Client: The target is a transposase from Acinetobacter: MSKRHILKEVNAKSMCGMEIVVEQIFENTLEKNLTSAEIEQNWLPLSKIVISDKVINLDQDNTFAHPRTGKVFKVLNS

The starting antibody Fv is: VH: EVQLVQSGAEVKKPGESLKISCKGSGYKFNEPGDGWVRQMPGKGLEWMGIIDLSDSDTRYSPSFQGQVTISADKSISTAYLQWSSLKASDTAMYYCARTRNTGTSLSFWGQGTLVTVSS VL: DIQMTQSPSSLSASVGDRVTITCRASQSISNKVNWYQQKPGKAPKLLIYAASILLSGVPSRFSGSGSGTDFTLTISSLQPEDFATYYCQQFYSLPLTFGQGTKVEVK

Predicted structure:
Amino acid sequence: MSKRHILKEVNAKSMCGMEIVVEQIFENTLEKNLTSAEIEQNWLPLSKIVISDKVINLDQDNTFAHPRTGKVFKVLNS
Amino acid sequence: EVQLVQSGAEVKKPGESLKISCKGSGYKFNEPGDGWVRQMPGKGLEWMGIIDLSDSDTRYSPSFQGQVTISADKSISTAYLQWSSLKASDTAMYYCARTRNTGTSLSFWGQGTLVTVSS
Amino acid sequence: DIQMTQSPSSLSASVGDRVTITCRASQSISNKVNWYQQKPGKAPKLLIYAASILLSGVPSRFSGSGSGTDFTLTISSLQPEDFATYYCQQFYSLPLTFGQGTKVEVK
């Protein structure tokens, strides 16, 4: 198995300044002979977040619409 | 840090009423749900139902529909599980668990409330 | 209702063993399976979301796979703290249902 995924908490902010916490999917490609420290350093964000038991794709601006309210948020970090 | 604290263990007789609580603190998430899970002595986990703390929308497992009441007081971040008339077969550990956002995946769990119902 | 059948019901293993636990759904459920760990006297802990995605802080020796009806949880090298009961749980449709559990015991 060459790819692994974890959920990490990320902050997201709306145009009006409302902040929420959602989870972003991060990916790691496990290569042979990696140390535990090297594995930890290889987590890269995918353009996918999880909210309300749904995987939602982020737009190219790192934004999504909240599935219940339609309010647009931008993920603040990578 | 999210913490769920459940009310203490209960020893009851058949026919008595009971309401147990689950108080949450430390939430970073906007719309948590509170689920209840039963575990009878030596047995596995059983999903009883869930309440959305934002709007009180409540869903029950068919096995528990009409047998218990799930409710919440959003102002104090507390959910409740309630019986109007306990049976000996209600003897179990009861866990509250909460979602990170509206949904059904149970990310945070309370310590459990042991309910013992015997004559 | 969707039934989740775990296999085996229990197993004995030694520290360092590779452990595989399976879970079968009574209908196709995409990847909508979570895995939980429960140690004696403790509340369950969510390990894996949606078949294969680890929760932050879960050791990388845990992995999950599967789609459709057949799902697996794997511990690549069992540690002393991994002796516990493991549950799968579908979240494809209500009511949510757990598998019956798999107890991993010291050999």

Consultant: Every effect on binding here is estimated from computed structures, and none has been tested by experiment.

Client: Numbering each chain sequentially, the first design changes VL tyrosine 49 to arginine and VL isoleucine 53 to alanine. What happens?

Consultant: It greatly underperforms the start, our reference, in silico. Framework Tyr49 originally rests against target Leu7 and Val50, and Ile53 in CDR-L2 against target His5, Ile6, Leu7 and Ile25. The mutant has no reliable placement, probably because this largely hydrophobic patch loses its partners, though neither mutation can be singled out.

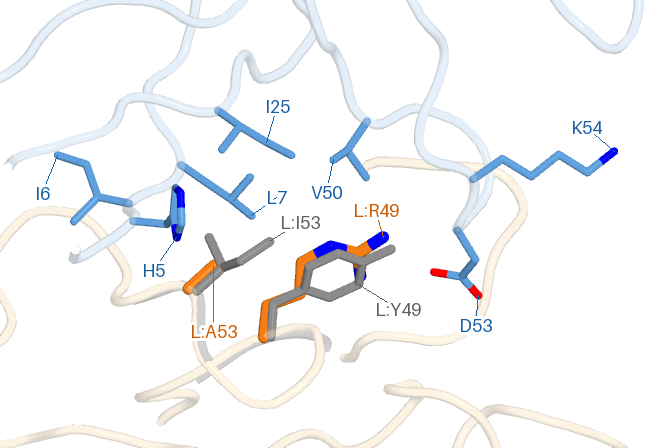
VL tyrosine 49 to arginine and isoleucine 53 to alanine are overlaid on the earlier pose, with old side chains gray, new ones orange and target residues, including Leu7 and Val50, blue. Only one of the repeated predictions is pictured each time, with dashes for its possible hydrogen bonds; the text counts only contacts that most of the models share.

Client: What about VH threonine 104 to valine, in CDR-H3?

Consultant: This underperforms in silico. Valine keeps the backbone hydrogen bond to target Asp53 but lacks the hydroxyl that also bonds there. New bonds to Asp53 from VH Ser105 and VL Tyr49 apparently do not compensate.

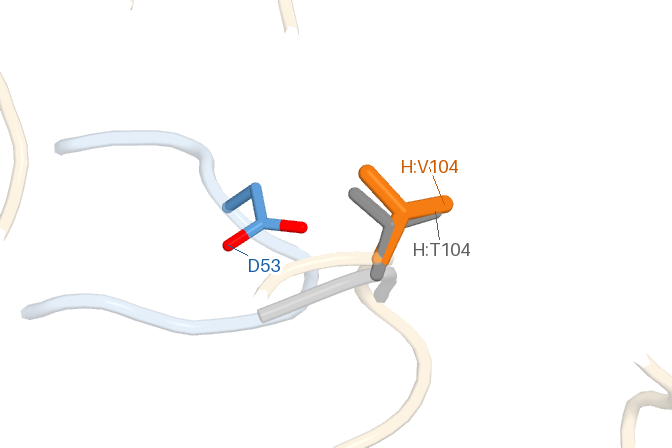
VH threonine 104 to valine appears beside target Asp53.

Client: And VH serine 105 to glycine?

Consultant: It underperforms badly in silico. Ser105 only grazes target Asp53, so contacts do not explain why the predicted complex becomes uncertain. Glycine may make the loop too flexible.

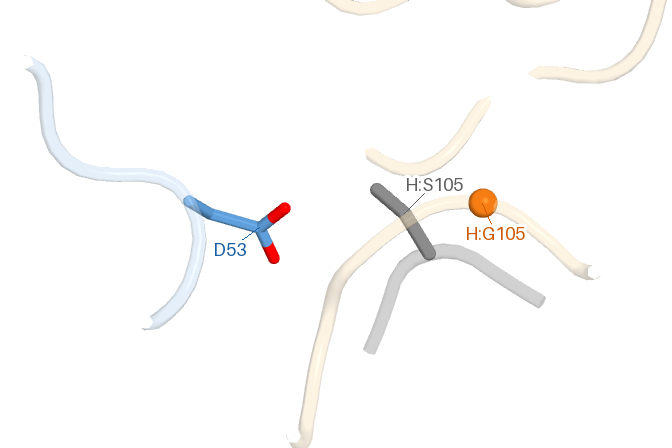
VH serine 105 to glycine is shown near target Asp53.

Client: How does VL isoleucine 53 to glutamate fare?

Consultant: The reference far outperforms it in silico, and its position on the target is unresolved. Burying a charge where isoleucine meets target Ile6, Leu7 and Ile25 is probably costly.

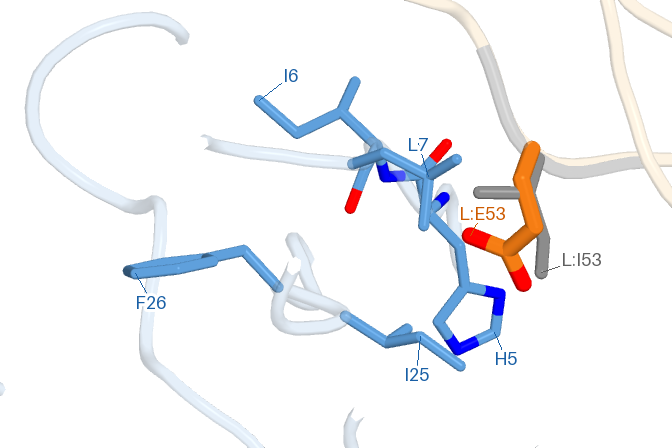
VL isoleucine 53 to glutamate is overlaid on the earlier pose near target His5, Ile6, Leu7 and Ile25.

Client: What about VL phenylalanine 91 to glycine, in CDR-L3?

Consultant: In silico it underperforms by a wide margin. The ring originally lies against target Asp53, and no dependable pose emerges without it. Its bulk may support that part of the interface.

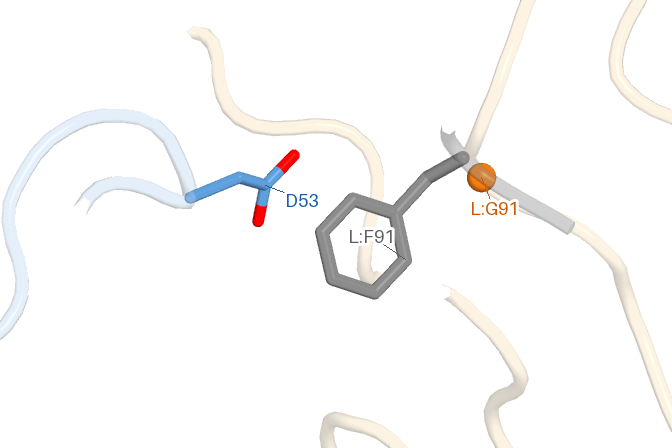
VL phenylalanine 91 to glycine appears with target Asp53.

Client: Suppose we combine VH glycine 103 to arginine with VL leucine 54 to isoleucine?

Consultant: The pair underperforms severely in silico, with no convincing placement. Gly103 originally brushes target Ser52 and Asp53, while Leu54 touches target Ile6 and forms backbone hydrogen bonds with His5 and Leu7. Arginine's bulk or isoleucine's branching near the backbone could be responsible.

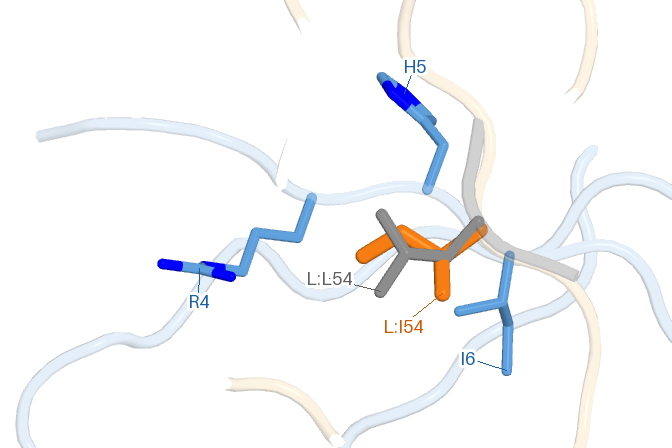
VL leucine 54 to isoleucine is shown with target Arg4, His5 and Ile6.

Client: And VH glycine 103 to tyrosine alone?

Consultant: It also greatly underperforms in silico, leaving the pose uncertain. Both designs with a large residue here fare poorly, suggesting that the loop has little room beside target Ser52 and Asp53, or needs glycine's backbone freedom.

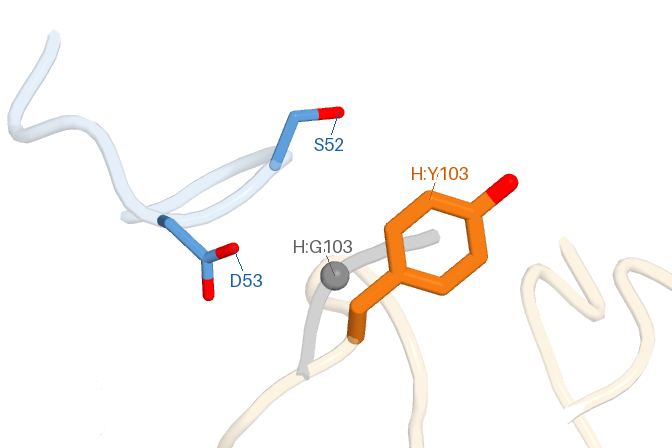
VH glycine 103 to tyrosine appears near target Ser52 and Asp53.

Client: What about VH threonine 104 to valine together with VL tyrosine 49 to tryptophan?

Consultant: This design outperforms the start in silico, and both mutations enter the reference. Trp49 keeps tyrosine's contacts with target Leu7 and Val50, reaches Val55 and Asp53, and hydrogen bonds to Asp53. Val104 retains only its backbone bond to Asp53, and the VH Ser105 backbone adds another. VL Leu55 now meets target Leu7, while VH Asn30 leaves target Ile20. Since valine alone underperforms, the larger ring probably supplies the gain, at least alongside Val104.

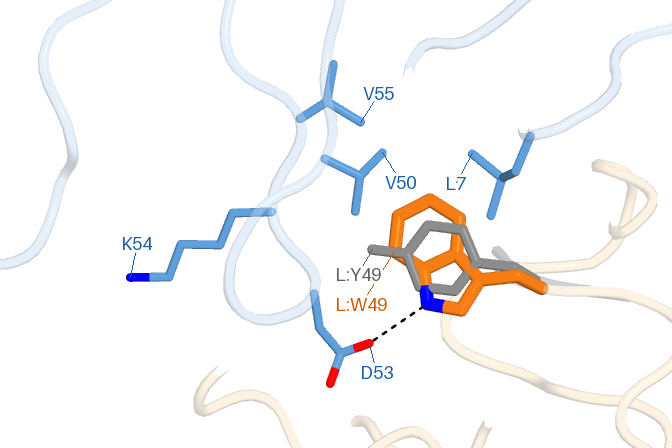
VL tyrosine 49 to tryptophan is shown among target Leu7, Val50, Asp53 and Val55.

Client: How about VH serine 105 to aspartate?

Consultant: It falls far short in silico, underperforming the new reference. There, Ser105 bonds to target Asp53 through both backbone and hydroxyl. Aspartate yields no trustworthy pose, plausibly because the negative charges repel.

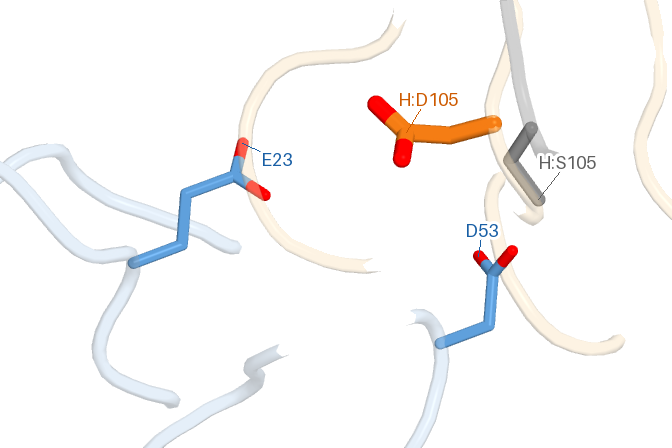
VH serine 105 to aspartate is overlaid on the earlier pose near target Glu23 and Asp53.

Client: In CDR-H2, what of VH aspartate 52 to asparagine plus VH aspartate 55 to tyrosine?

Consultant: Together they underperform heavily in silico. Both aspartates form salt bridges with target Arg68, and the neutral replacements leave the complex poorly defined. Charge pairing seems important, though each mutation's share is unknown.

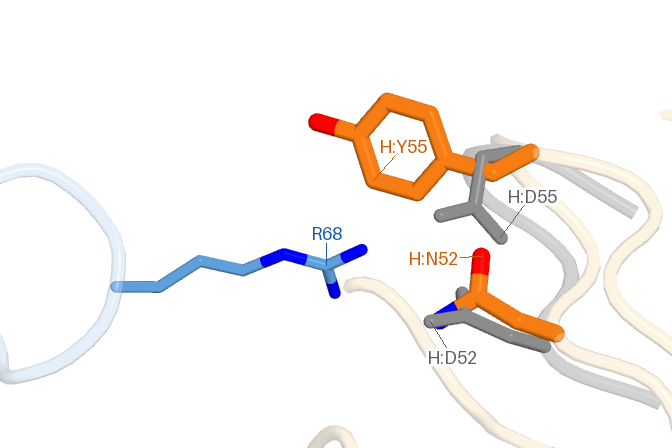
VH aspartate 52 to asparagine and aspartate 55 to tyrosine are overlaid on the earlier pose beside target Arg68.

Client: And VH asparagine 101 to phenylalanine?

Consultant: The reference outperforms it by far in silico. Asn101 in CDR-H3 nestles against target Ile51, whereas the mutant cannot be placed reliably. Despite that hydrophobic neighbor, the ring may be too large.

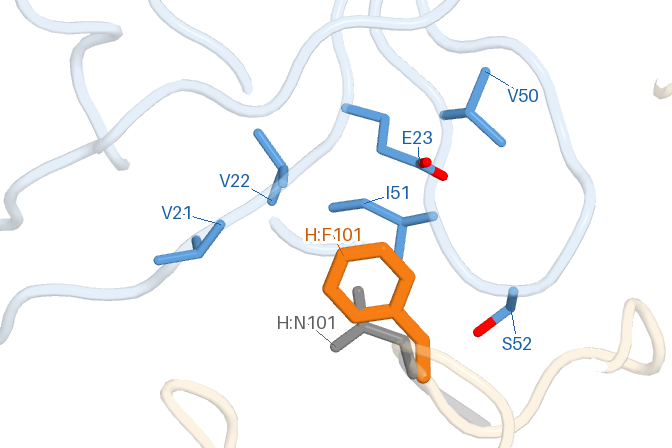
VH asparagine 101 to phenylalanine is overlaid on the earlier pose near target Val21, Ile51 and Ser52.

Client: What does VL leucine 54 to phenylalanine do?

Consultant: It outperforms the reference in silico and is carried forward. The backbone bonds with target His5 and Leu7 persist, and the ring adds packing against target Arg4. The VL Pro59 backbone also bonds to Arg4, although VL Ser56 loses its bond with Leu7. Aromatic rings pair well with arginine, which may explain the gain.

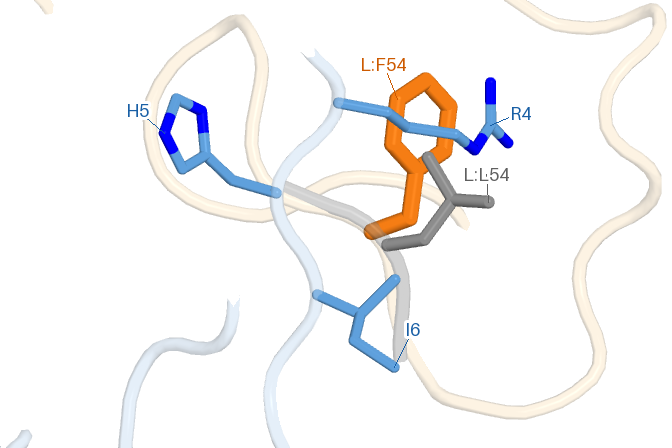
VL leucine 54 to phenylalanine appears with target Arg4, His5 and Ile6.

Client: What about VH threonine 102 to glutamine?

Consultant: It roughly ties in silico, so threonine stays. Glutamine still leans on target Arg68 but loses the hydrogen bond to target Ser52, while the VL Val58 backbone gains one to target Arg4. The lost bond seems dispensable or offset.

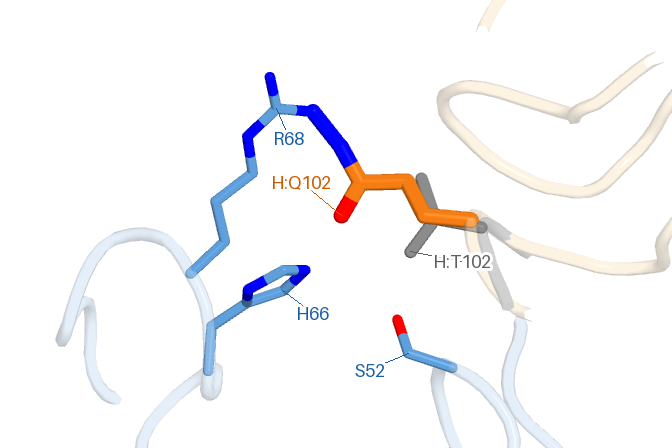
VH threonine 102 to glutamine is shown near target Ser52, His66 and Arg68.

Client: And VH serine 107 to lysine?

Consultant: In silico this outperforms the reference and replaces it. Serine has no stable target contact, but lysine reaches from CDR-H3 to form salt bridges with target Glu9 and Glu23. VH Arg100 gives up its Glu23 bridge and gains contact with target Val21. Another positive charge probably suits this acidic patch.

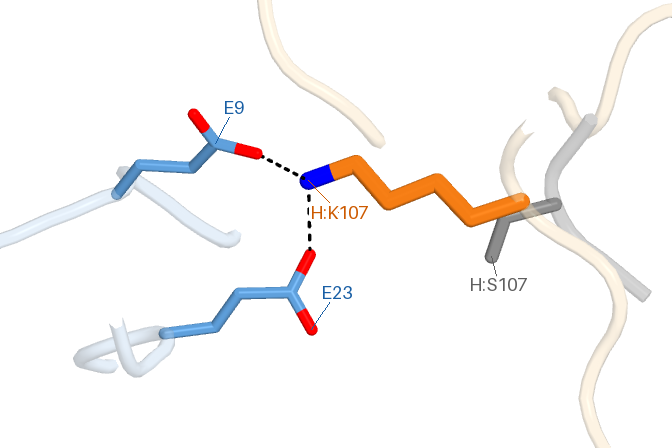
VH serine 107 to lysine appears beside target Glu9 and Glu23.

Client: How does VH aspartate 55 to glutamate compare?

Consultant: It is about level in silico, and the reference keeps aspartate. Glutamate preserves the salt bridge with target Arg68 and adds packing there, suggesting that charge matters more than length.

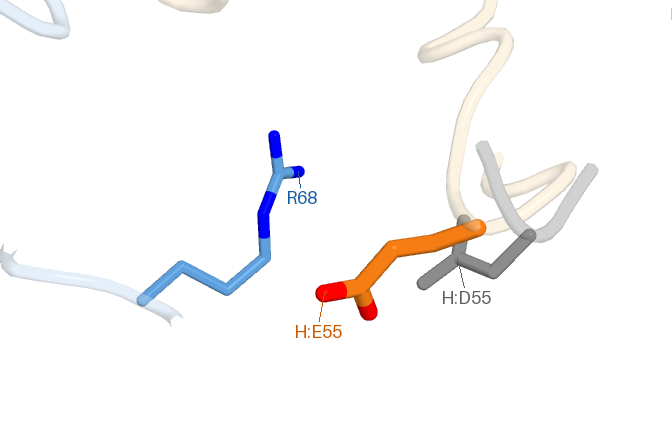
VH aspartate 55 to glutamate is shown with target Arg68.

Client: What about VH arginine 100 to asparagine with VL serine 52 to leucine?

Consultant: That combination underperforms in silico. Arg100's salt bridge with target Glu9 and packing against Val21 and Glu23 give way to a hydrogen bond with Glu23. VH Phe29 gains contact with Glu9 and Val21, while VH Asn30 loses its bond to Val21. Either residue at VL 52 only skims target His5. The lost charge is a plausible cause, but it is not isolated.

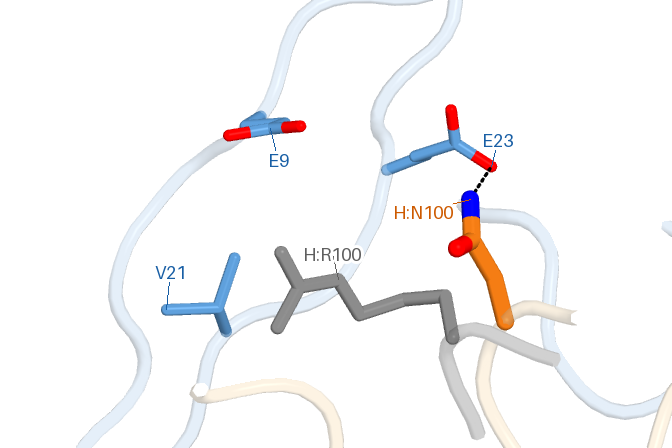
VH arginine 100 to asparagine appears near target Glu9, Val21 and Glu23.

Client: Which design comes out best overall?

Consultant: The one carrying VH Val104 and Lys107 with VL Trp49 and Phe54. It far outperforms the start in silico, with a confidently predicted interface: VH: EVQLVQSGAEVKKPGESLKISCKGSGYKFNEPGDGWVRQMPGKGLEWMGIIDLSDSDTRYSPSFQGQVTISADKSISTAYLQWSSLKASDTAMYYCARTRNTGVSLKFWGQGTLVTVSS VL: DIQMTQSPSSLSASVGDRVTITCRASQSISNKVNWYQQKPGKAPKLLIWAASIFLSGVPSRFSGSGSGTDFTLTISSLQPEDFATYYCQQFYSLPLTFGQGTKVEVK

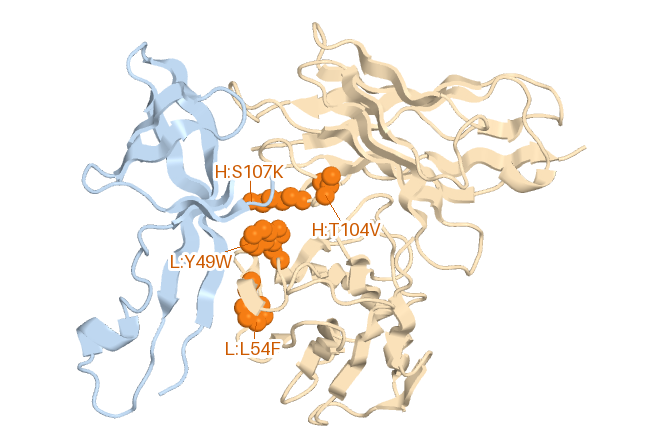
The final complex shows the target in pale blue, the binder in pale orange and the mutated side chains as orange spheres.

Client: So what does this target want from a binder?

Consultant: On VL, the predictions favor a large aromatic at 49 and a hydrophobic residue at 53 around target Leu7, plus an aromatic at 54 that meets target Arg4 while its backbone pairs with the target strand. On VH, they favor positive side chains at 100 and 107 for target Glu9 and Glu23, and acidic ones at 52 and 55 for target Arg68. Target Asp53 appears well served by hydrogen bonds from VH Ser105, the VH 104 backbone and VL Trp49, with VL Phe91 alongside. The predictions argue against bulk at VH 101 or 103, negative charge at VL 53 or VH 105, glycine at VH 105 or VL 91, and neutralizing both acids that face Arg68.